Designing an antibody against a DUF4936 domain-containing protein

How does an antibody grip a surface where acidic and basic side chains lie among leucines and prolines? Covering nonpolar groups is favorable, but each polar group buried with them gives up water and needs a new partner. That is the problem posed by this site on a DUF4936 domain-containing protein from Polynucleobacter.

Target sequence: MNLYVYYKFLVDELPGVSSVVQRVQEQLAKEFPGLEFDLLKRPNKDDAGRETWMEIYILSDAVLPQFRLRLDQLALEEGLPHPRLNELFVPIDS

Starting antibody Fv: VH: QVQLVQSGAEVKKPGASVKVSCKASGYTFTDSFINWVRQAPGQGLEWMGEIIPLNGKTYYDEKFQGRVTMTRDTSISTAYMELSRLRSDDTAVYYCARSYYYEDELFAYWGQGTTVTVSS VL: DIQMTQSPSFLSASVGDRVTITCRASQSLINGLAWYQQKPEKAPKRLIYKASTLQSGVPSRFSGSGSGTEFTLTISSLQPEDFATYYCQQLLLIPYTFGQGTKLEIK

Computed backbone of the complex, before any changes:
């Protein structure tokens, strides 16, 4: 199961978000053994100067509900950019 | 069943304030977000802002910044929207609606609406 | 802010007609768009989310399509109860802006 979380924001208004996301991802990796994760962005800003970031999480279906609850809790606690949109994907041959 | 029940109609004078309540039931209040949307007579829907009940954080549309205050009381599962320095063009139906991070939970549930009339 | 433009503003059609309503965004939404039906003196009712996903309990004659900046709501065979105003809403960025609405009158 692949979970994609994306959001748009003005980086200058929220400096240090990458360090915060890194801490969140490292904490989740401790709590969920075998978690694969990444943080990506679109190459270009939008017309308003916002960047688009994407958090990527790969884990088993069995732990996904507990993982999503924990990720949402950490996102709220750490004040990550808002809103956060979520998409679930499976491998094409599933 | 998820329900959002709003306070009753209000009649106000220009310059006054109004505070509308939205009581949530059928889910854990702090597990989602509350949005406020208004609709002037014969007009379209206008998003006003959002509150996160878990921590009280708010996001307002710029046009209401400085006049709107969104709060909540988690002990009674109730969100509030207060609009100050009322003008006649604030006459509208005010709705609360539930949201969260997941697209299937965005604006799926609405309160019944609260009519606010601002007249001299 | 993302501007949302609906067309047409008014639409008159007969029972059984196929009806389309278009919504254009001032920037790409990917699929972050919902469609609502609102009847007089009622709260909006969500019909479609993620541009094309039908809300549970909504009749299958309603469908949504599009991506990026242009989106369409289609009613395949108009029924008398479909007399209402329809709104699109973008859900990519706050403020969560709505289109100005399309009032559907049935002849």
């Amino acid at each position: 199961m692949n979970l994609y979380v994306y959001y748009k924001f003005l980086v200058d208004e929220l400096p240090g978000v990458s360090s915060v996301v890194q801490r969140v991802q490292e904490q989740l990796a401790k709590e969920f053994p075998g978690l694969e994760f990444d943080l990506l962005k679109r190459p270009n800003k939008d017309d308003a100067g916002r960047e688009t970031w994407m958090e990527i999480y790969i884990l088993s279906d069995a732990v996904l509900p507990q993982f999503r609850l924990r990720l949402d809790q950490l996102a709220l606690e750490e004040g990550l950019p808002h809103p956060r949109l979520n998409e679930l994907f499976v491998p094409i041959d599933s | 069943q998820v329900q959002l029940v709003q306070s009753g109609a209000e009649v106000k004078k220009p310059g006054a304030s109004v505070k509308v309540s939205c009581k949530a039931s059928g889910y854990t209040f702090t597990d989602s977000f509350i949005n406020w949307v208004r609709q002037a007579p014969g007009q379209g829907l206008e998003w006003m802002g959002e509150i996160i009940p878990l921590n009280g954080k708010t996001y307002y549309d710029e046009k209401f910044q400085g006049r709107v205050t969104m709060t909540r009381d988690t002990s009674i599962s109730t969100a509030y929207m207060e609009l100050s320095r009322l003008r006649s063009d604030d006459t509208a139906v005010y709705y609360c609606a539930r949201s969260y991070y997941y697209e299937d939970e965005l604006f799926a549930y609405w309160g019944q609406g609260t009519t606010v009339t601002v007249s001299s | 802010d993302i501007q949302m433009t609906q067309s047409p503003s008014f639409l008159s059609a007969s029972v059984g007609d196929r009806v389309t309503i278009t919504c254009r965004a001032s920037q790409s939404l990917i699929n972050g768009l919902a469609w609502y039906q609102q009847k007089p003196e009622k709260a909006p009712k969500r019909l479609i989310y993620k541009a094309s996903t039908l809300q549970s309990g909504v009749p299958s004659r309603f469908s949504g399509s599009g991506s990026g900046t242009e989106f369409t709501l289609t009613i395949s065979s108009l029924q008398p109860e479909d007399f209402a105003t329809y709104y699109c809403q973008q859900l990519l960025l706050i403020p969560y802006t709505f289109g100005q609405g399309t009032k559907l009158e049935i002849k």

Every structure and every effect on binding here is computed, a model's judgment of the interface and not a measurement. Antibody residues carry VH or VL and are numbered sequentially along each chain; residues without a chain label belong to the target. Each trial alters the best design so far, called the reference, and is compared with it.

Trial 1. VH Tyr100 lies against Asp72 and hydrogen-bonds to it, while VL Leu92 touches Lys8. What if VH Y100K and VL L92D offer each an opposite charge?

Result: The pair is predicted to impair binding severely, and no reliable complex emerges. Charge pairing may not repay the lost packing, though either swap could be responsible.

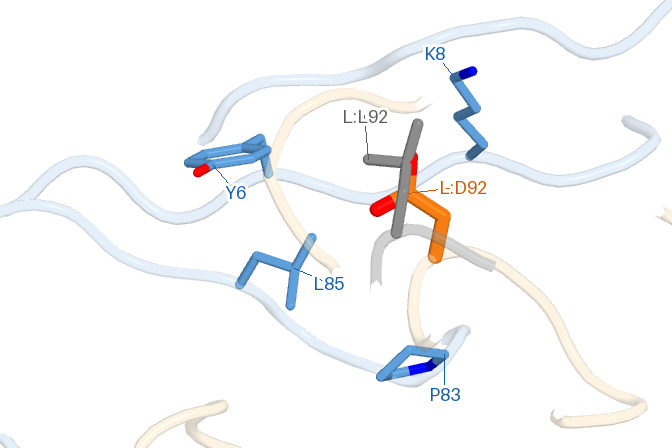
VL L92D near Tyr6, Lys8 and Leu85, with the old side chain gray, the new one orange and target residues blue. The close-ups each come from a single predicted structure, whose polar contacts are dashed; only those that persist from model to model count as bonds in the text.

Trial 2. Can a small amide, introduced by VH Y100N, replace the tyrosine's packing and hydrogen bond at Asp72?

Result: This is predicted to impair binding. VH Asn100 finds no lasting partner, although VH Tyr101 picks up contacts with Ala75, His82 and the Arg84 backbone. Asparagine is probably too short to fill the ring's place.

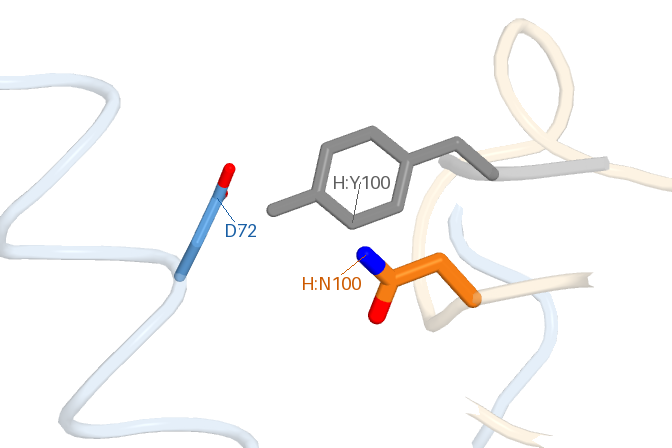
VH Y100N beside Asp72.

Trial 3. VH Tyr59 touches His82, VH Tyr101 rests on Asp72, Leu76 and Arg84, and VH Glu103 sits near the similarly charged Glu87. What follows from VH Y59H, Y101N and E103F together?

Result: They are predicted to impair binding greatly, leaving the antibody's placement uncertain. Any relief of repulsion is perhaps outweighed by the loss of the tyrosines.

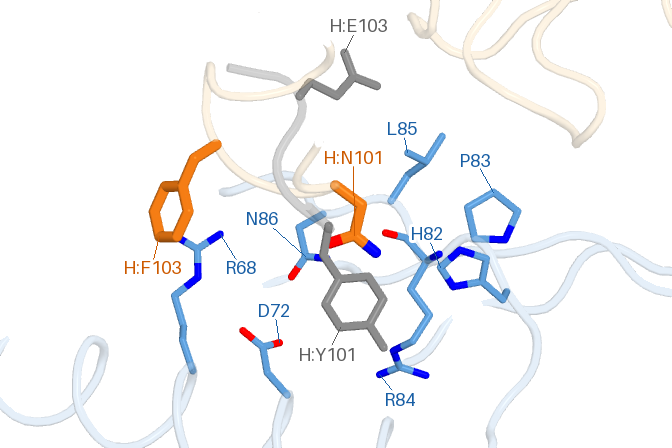
VH Y101N and E103F overlaid on the earlier pose, near Asp72, Arg84 and Asn86.

Trial 4. VH Phe33, in CDR-H1, contacts Leu76 and His82. Does the single hydroxyl added by VH F33Y matter?

Result: It is predicted to impair binding sharply. There is no dependable structure to explain why, but the hydroxyl may lack room or a partner.

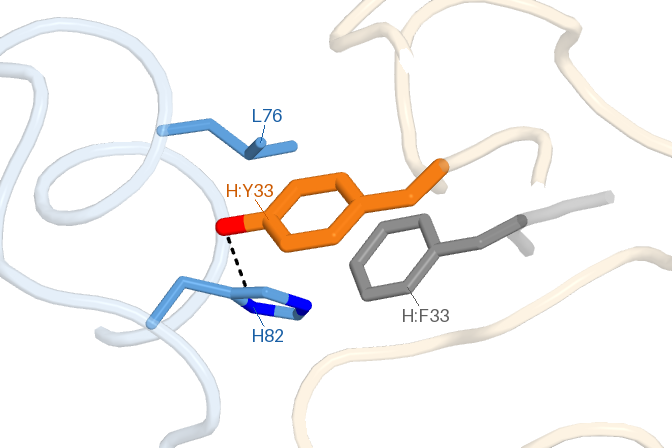
VH F33Y with Leu76 and His82.

Trial 5. VH Tyr102 leans on Arg68 and Asn86 and hydrogen-bonds to Asp72. How does a short acid fare there, with VH Y102D?

Result: The swap is predicted to improve binding and enters the reference. VH Asp102 forms a salt bridge with Arg68 and a hydrogen bond with Asn86, which plausibly offset its closeness to Asp72. Next door, VH Tyr101 gains hydrogen bonds to the backbone of Ala75 and Leu80, while VH Tyr100 loses its bond to Asp72.

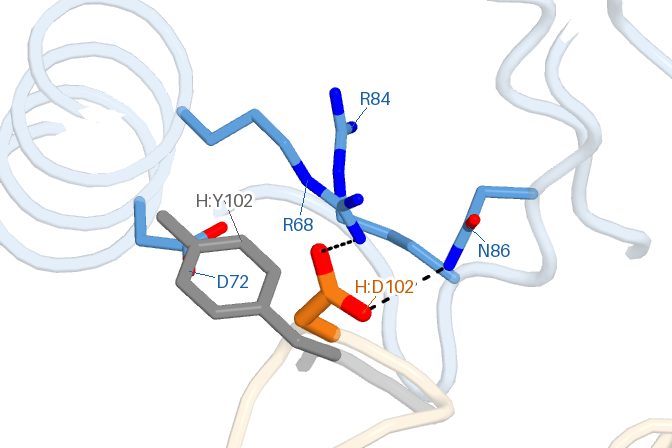
VH Y102D among Arg68, Asp72 and Asn86, with the earlier binder overlaid on the variant's pose.

Trial 6. VH Asp102 now holds Arg68 and Asn86. VL Asn31 bonds to Tyr6 and the Asn86 backbone and touches Glu87, and VL Leu92 meets Lys8 and Leu85. What do VH D102S, VL N31S and VL L92Y do?

Result: Together they are predicted to impair binding strongly. VH Ser102 hydrogen-bonds to Arg68 and Asp72, VL Ser31 bonds to Glu87, and VL Tyr92 adds contact with Tyr6. Hydrogen bonds to Asn86 disappear, including one from VH Asp104, which may explain the decline without singling out a swap.

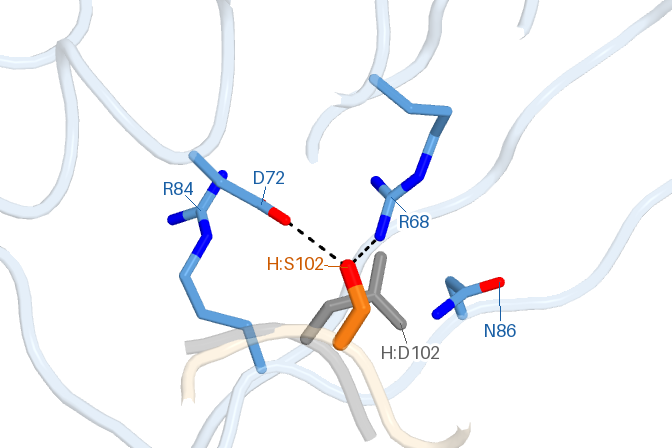
VH D102S with Arg68, Asp72 and Asn86.

Trial 7. VL Ile94, in CDR-L3, rests against His82. Would the histidine take a carboxylate neighbor, through VL I94E?

Result: The change is predicted to impair binding severely, with no convincing arrangement of the complex. A charge probably pays too much to shed its water here.

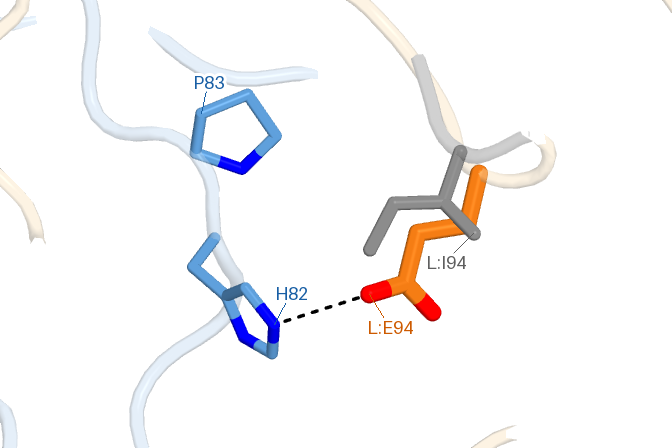
VL I94E beside His82 and Pro83.

Trial 8. VH Asp102 pairs with Arg68, and VL Tyr96 covers Pro83. What about VH D102Q with VL Y96I?

Result: This combination is predicted to impair binding. VH Gln102 bonds to Asp72 and touches Asn86 but forfeits the salt bridge, and VL Ile96 only grazes Pro83. Aromatic rings stack well on proline, so either swap could contribute.

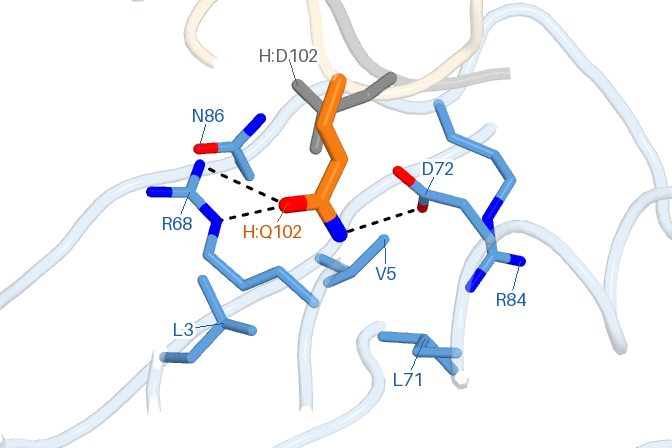
VH D102Q near Arg68, Asp72 and Asn86.

Trial 9. VH Tyr101 nestles among Ala75, Leu76, Leu80, His82 and Arg84, hydrogen-bonding to the target's backbone. With an arginine so near, how does VH Y101E fare?

Result: It is predicted to impair binding greatly, and the model cannot place the antibody with confidence. The pocket seems to need the ring's broad surface more than a countercharge.

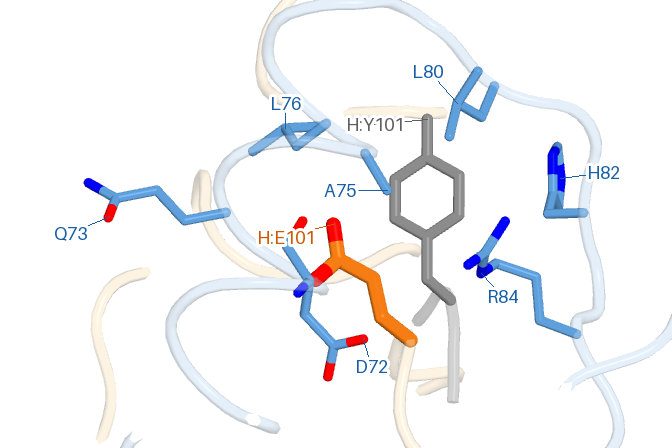
VH Y101E overlaid on the earlier pose, among Ala75, Leu76, Leu80, His82 and Arg84.

Trial 10. VH Thr30 just brushes Leu76, and VH Phe33 contacts His82. What happens when VH T30I accompanies VH F33Y?

Result: The two are predicted to impair binding heavily, yielding no trustworthy complex. VH F33Y did the same alone, making it the likelier cause.

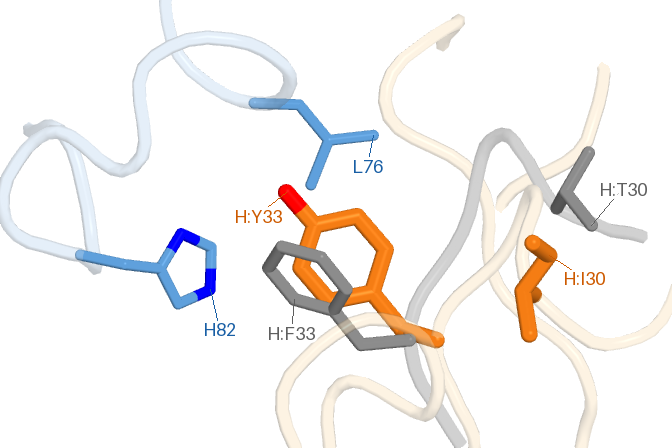
VH F33Y and T30I with Leu76 and His82.

Trial 11. VH Asp102 makes polar links to Arg68 and Asn86. Is the large ring of VH D102W a fair exchange?

Result: Tryptophan is predicted to impair binding strongly, although it touches Val5, Arg68, Leu71, Asp72 and Asn86 and bonds to Asp72. VH Tyr101 loses its packing against Leu80, and VH Glu103 and VH Asp104 lose hydrogen bonds to Arg84 and Asn86, respectively. Bulk here apparently unsettles the rest of CDR-H3.

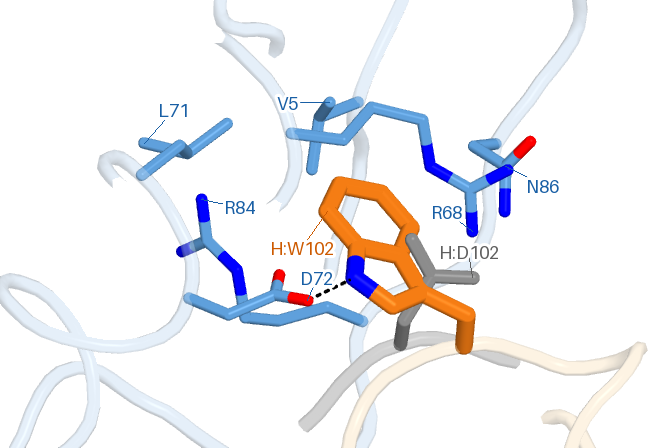
VH D102W among Val5, Arg68, Leu71, Asp72 and Asn86.

Trial 12. VH Leu54 touches Leu76, VH Tyr100 lies on Asp72, and VH Asp104 links to Arg68 and Asn86. Where do VH L54Y, Y100F and D104E lead?

Result: They are predicted to improve binding, and all three join the reference. VH Tyr54 spans Leu76 and Glu77, VH Phe100 reaches Leu76 as well as Asp72, and VH Glu104 keeps the Arg68 salt bridge but not the Asn86 bond. Fuller coverage of the helix is a plausible reason, though no swap is tested alone.

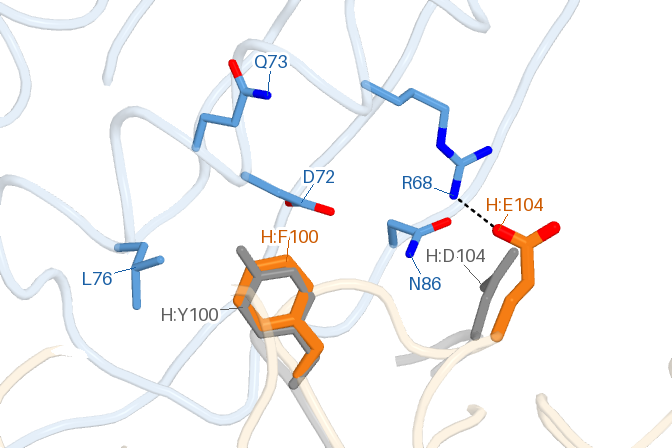
VH Y100F and D104E with Arg68, Asp72, Leu76 and Asn86.

Trial 13. VH Tyr101 occupies its pocket beside Leu76 and Arg84, and VL Tyr96 sits on Pro83. Can acids serve at both, with VH Y101E and VL Y96D?

Result: These swaps are predicted to impair binding severely, and no credible binding mode remains. That echoes VH Y101E alone, so it says little about VL Y96D.

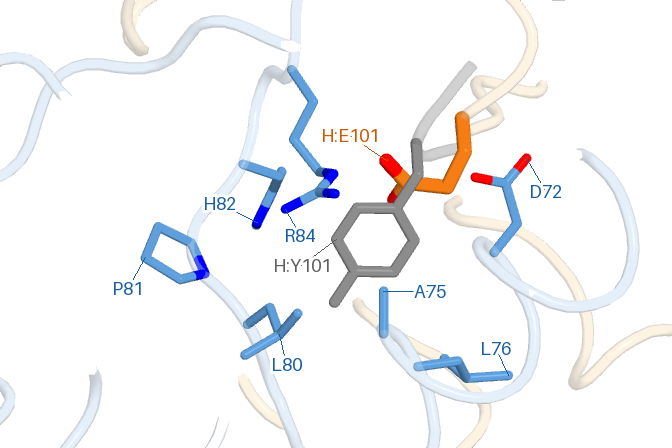
VH Y101E overlaid on the earlier pose, near Leu76, Leu80 and Arg84.

Trial 14. VH Tyr54 covers Leu76 and Glu77, while VL Leu92 contacts Lys8 and Leu85. What is the effect of VH Y54S with VL L92I?

Result: The pairing is predicted to impair binding greatly. VH Ser54 scarcely reaches Leu76, and VL Ile94 slips off Pro83. Since VL Ile92 keeps both partners, the missing ring is the more obvious suspect.

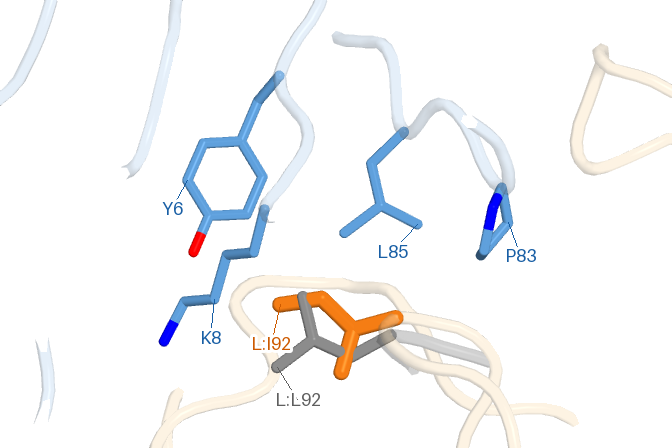
VL L92I near Tyr6, Lys8, Pro83 and Leu85.

Trial 15. VH Tyr59 rests on His82, and VH Asp102 engages Arg68 and Asn86 close to the negative Asp72. How do VH Y59L and D102S turn out?

Result: They are predicted to improve binding, and both pass into the reference. VH Leu59 makes no consistent contact, VH Ser102 hydrogen-bonds to Asp72, and VH Tyr101 again packs against Leu80. Trading repulsion for a hydrogen bond without adding bulk may help, although the swaps are not separated. The same serine appeared in trial 6, so its companions or the background apparently matter.

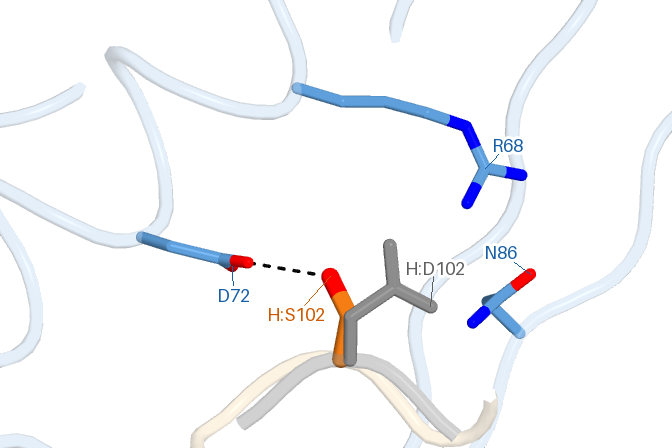
VH D102S beside Arg68, Asp72 and Asn86.

Trial 16. VH Tyr54 lies over Leu76 and Glu77, VH Tyr101 fills its pocket, and VL Lys50 bonds to Asn86 near the positive Arg68. What if all become aliphatic, through VH Y54V, VH Y101L and VL K50L?

Result: The set is predicted to impair binding sharply, leaving no reliable structure. Losing rings and hydrogen bonds probably costs more than removing the repulsion saves.

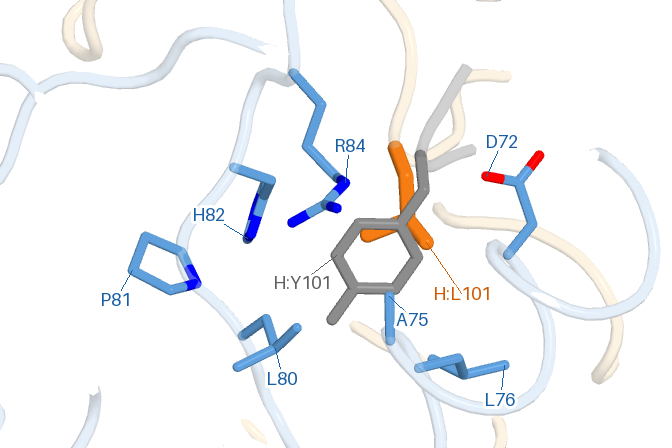
VH Y101L among Ala75, Leu76, Leu80 and Arg84.

Trial 17. VH Glu104 now engages both Arg68 and Asn86, and VL Ile94 touches Pro83. What comes of VH E104G with VL I94T?

Result: This is predicted to impair binding strongly. Neither new residue holds a contact, and VH Glu103 and VL Asn31 lose their bonds to the Asn86 backbone. Glycine may loosen the loop besides removing the salt bridge.

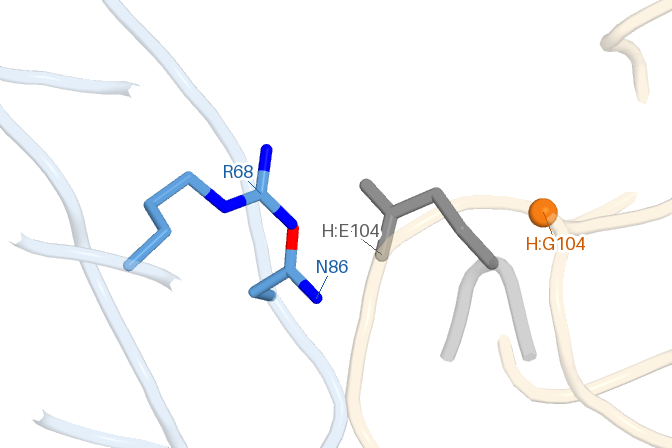
VH E104G with Arg68 and Asn86.

Trial 18. VH Tyr101 bonds to the backbone of Ala75 and Leu80 within its pocket, and VL Ile30 touches Tyr6. How do VH Y101L and VL I30V compare?

Result: They are predicted to impair binding greatly. VL Val30 still meets Tyr6. VH Leu101 keeps most pocket contacts and makes a backbone bond with Arg84, but loses Leu80 and the tyrosine's hydrogen bonds, suggesting that nonpolar filling alone is insufficient.

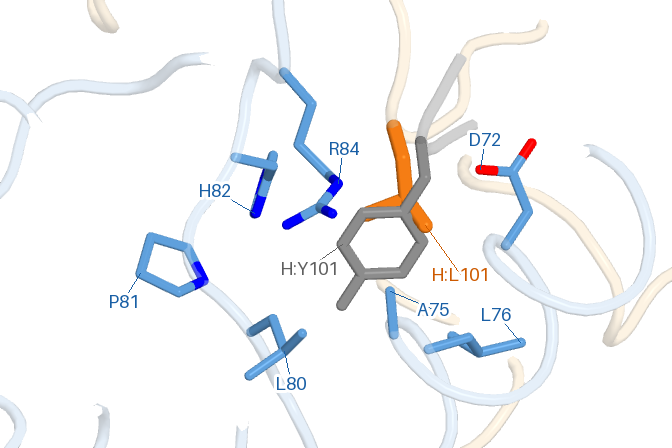
VH Y101L with Ala75, Leu76, Leu80, His82 and Arg84.

The best design is therefore that of trial 15, carrying VH L54Y, Y59L, Y100F, Y102S and D104E with VL unchanged. Together these swaps are predicted to improve binding greatly over the start, in a confidently modelled interface.

Final design: VH: QVQLVQSGAEVKKPGASVKVSCKASGYTFTDSFINWVRQAPGQGLEWMGEIIPYNGKTLYDEKFQGRVTMTRDTSISTAYMELSRLRSDDTAVYYCARSFYSEEELFAYWGQGTTVTVSS VL: DIQMTQSPSFLSASVGDRVTITCRASQSLINGLAWYQQKPEKAPKRLIYKASTLQSGVPSRFSGSGSGTEFTLTISSLQPEDFATYYCQQLLLIPYTFGQGTKLEIK

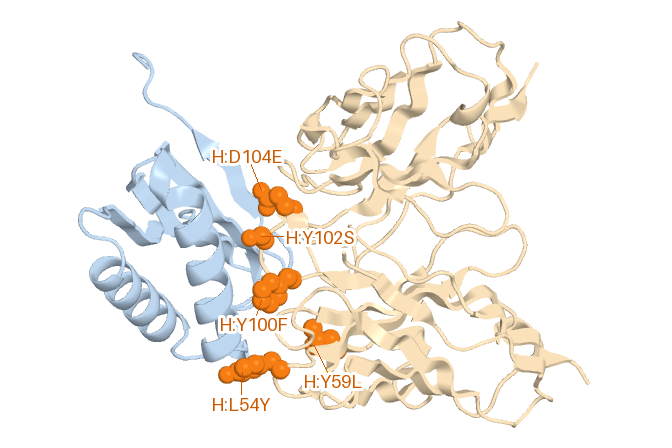
The final complex, with the target pale blue, the binder pale orange and side chains that differ from the start as orange spheres.

What, then, does this target want? The predictions favor an interface centered on CDR-H3, with tyrosine at VH 101 supplying both packing and hydrogen bonds to the target's backbone. Around it they favor aromatic rings at VH 54 and 100 over Leu76, a small polar residue at VH 102, and an acid at VH 104 facing Arg68. They also favor keeping VH Phe33 against His82, VL Ile94 and VL Tyr96 against Pro83, and the hydrogen bonds around Asn86, though several of these preferences rest on combined swaps.

The clearest things to avoid, according to the predictions for single swaps, are tyrosine at VH 33, asparagine at VH 100, a bulky ring at VH 102, and glutamate at VH 101 or VL 94.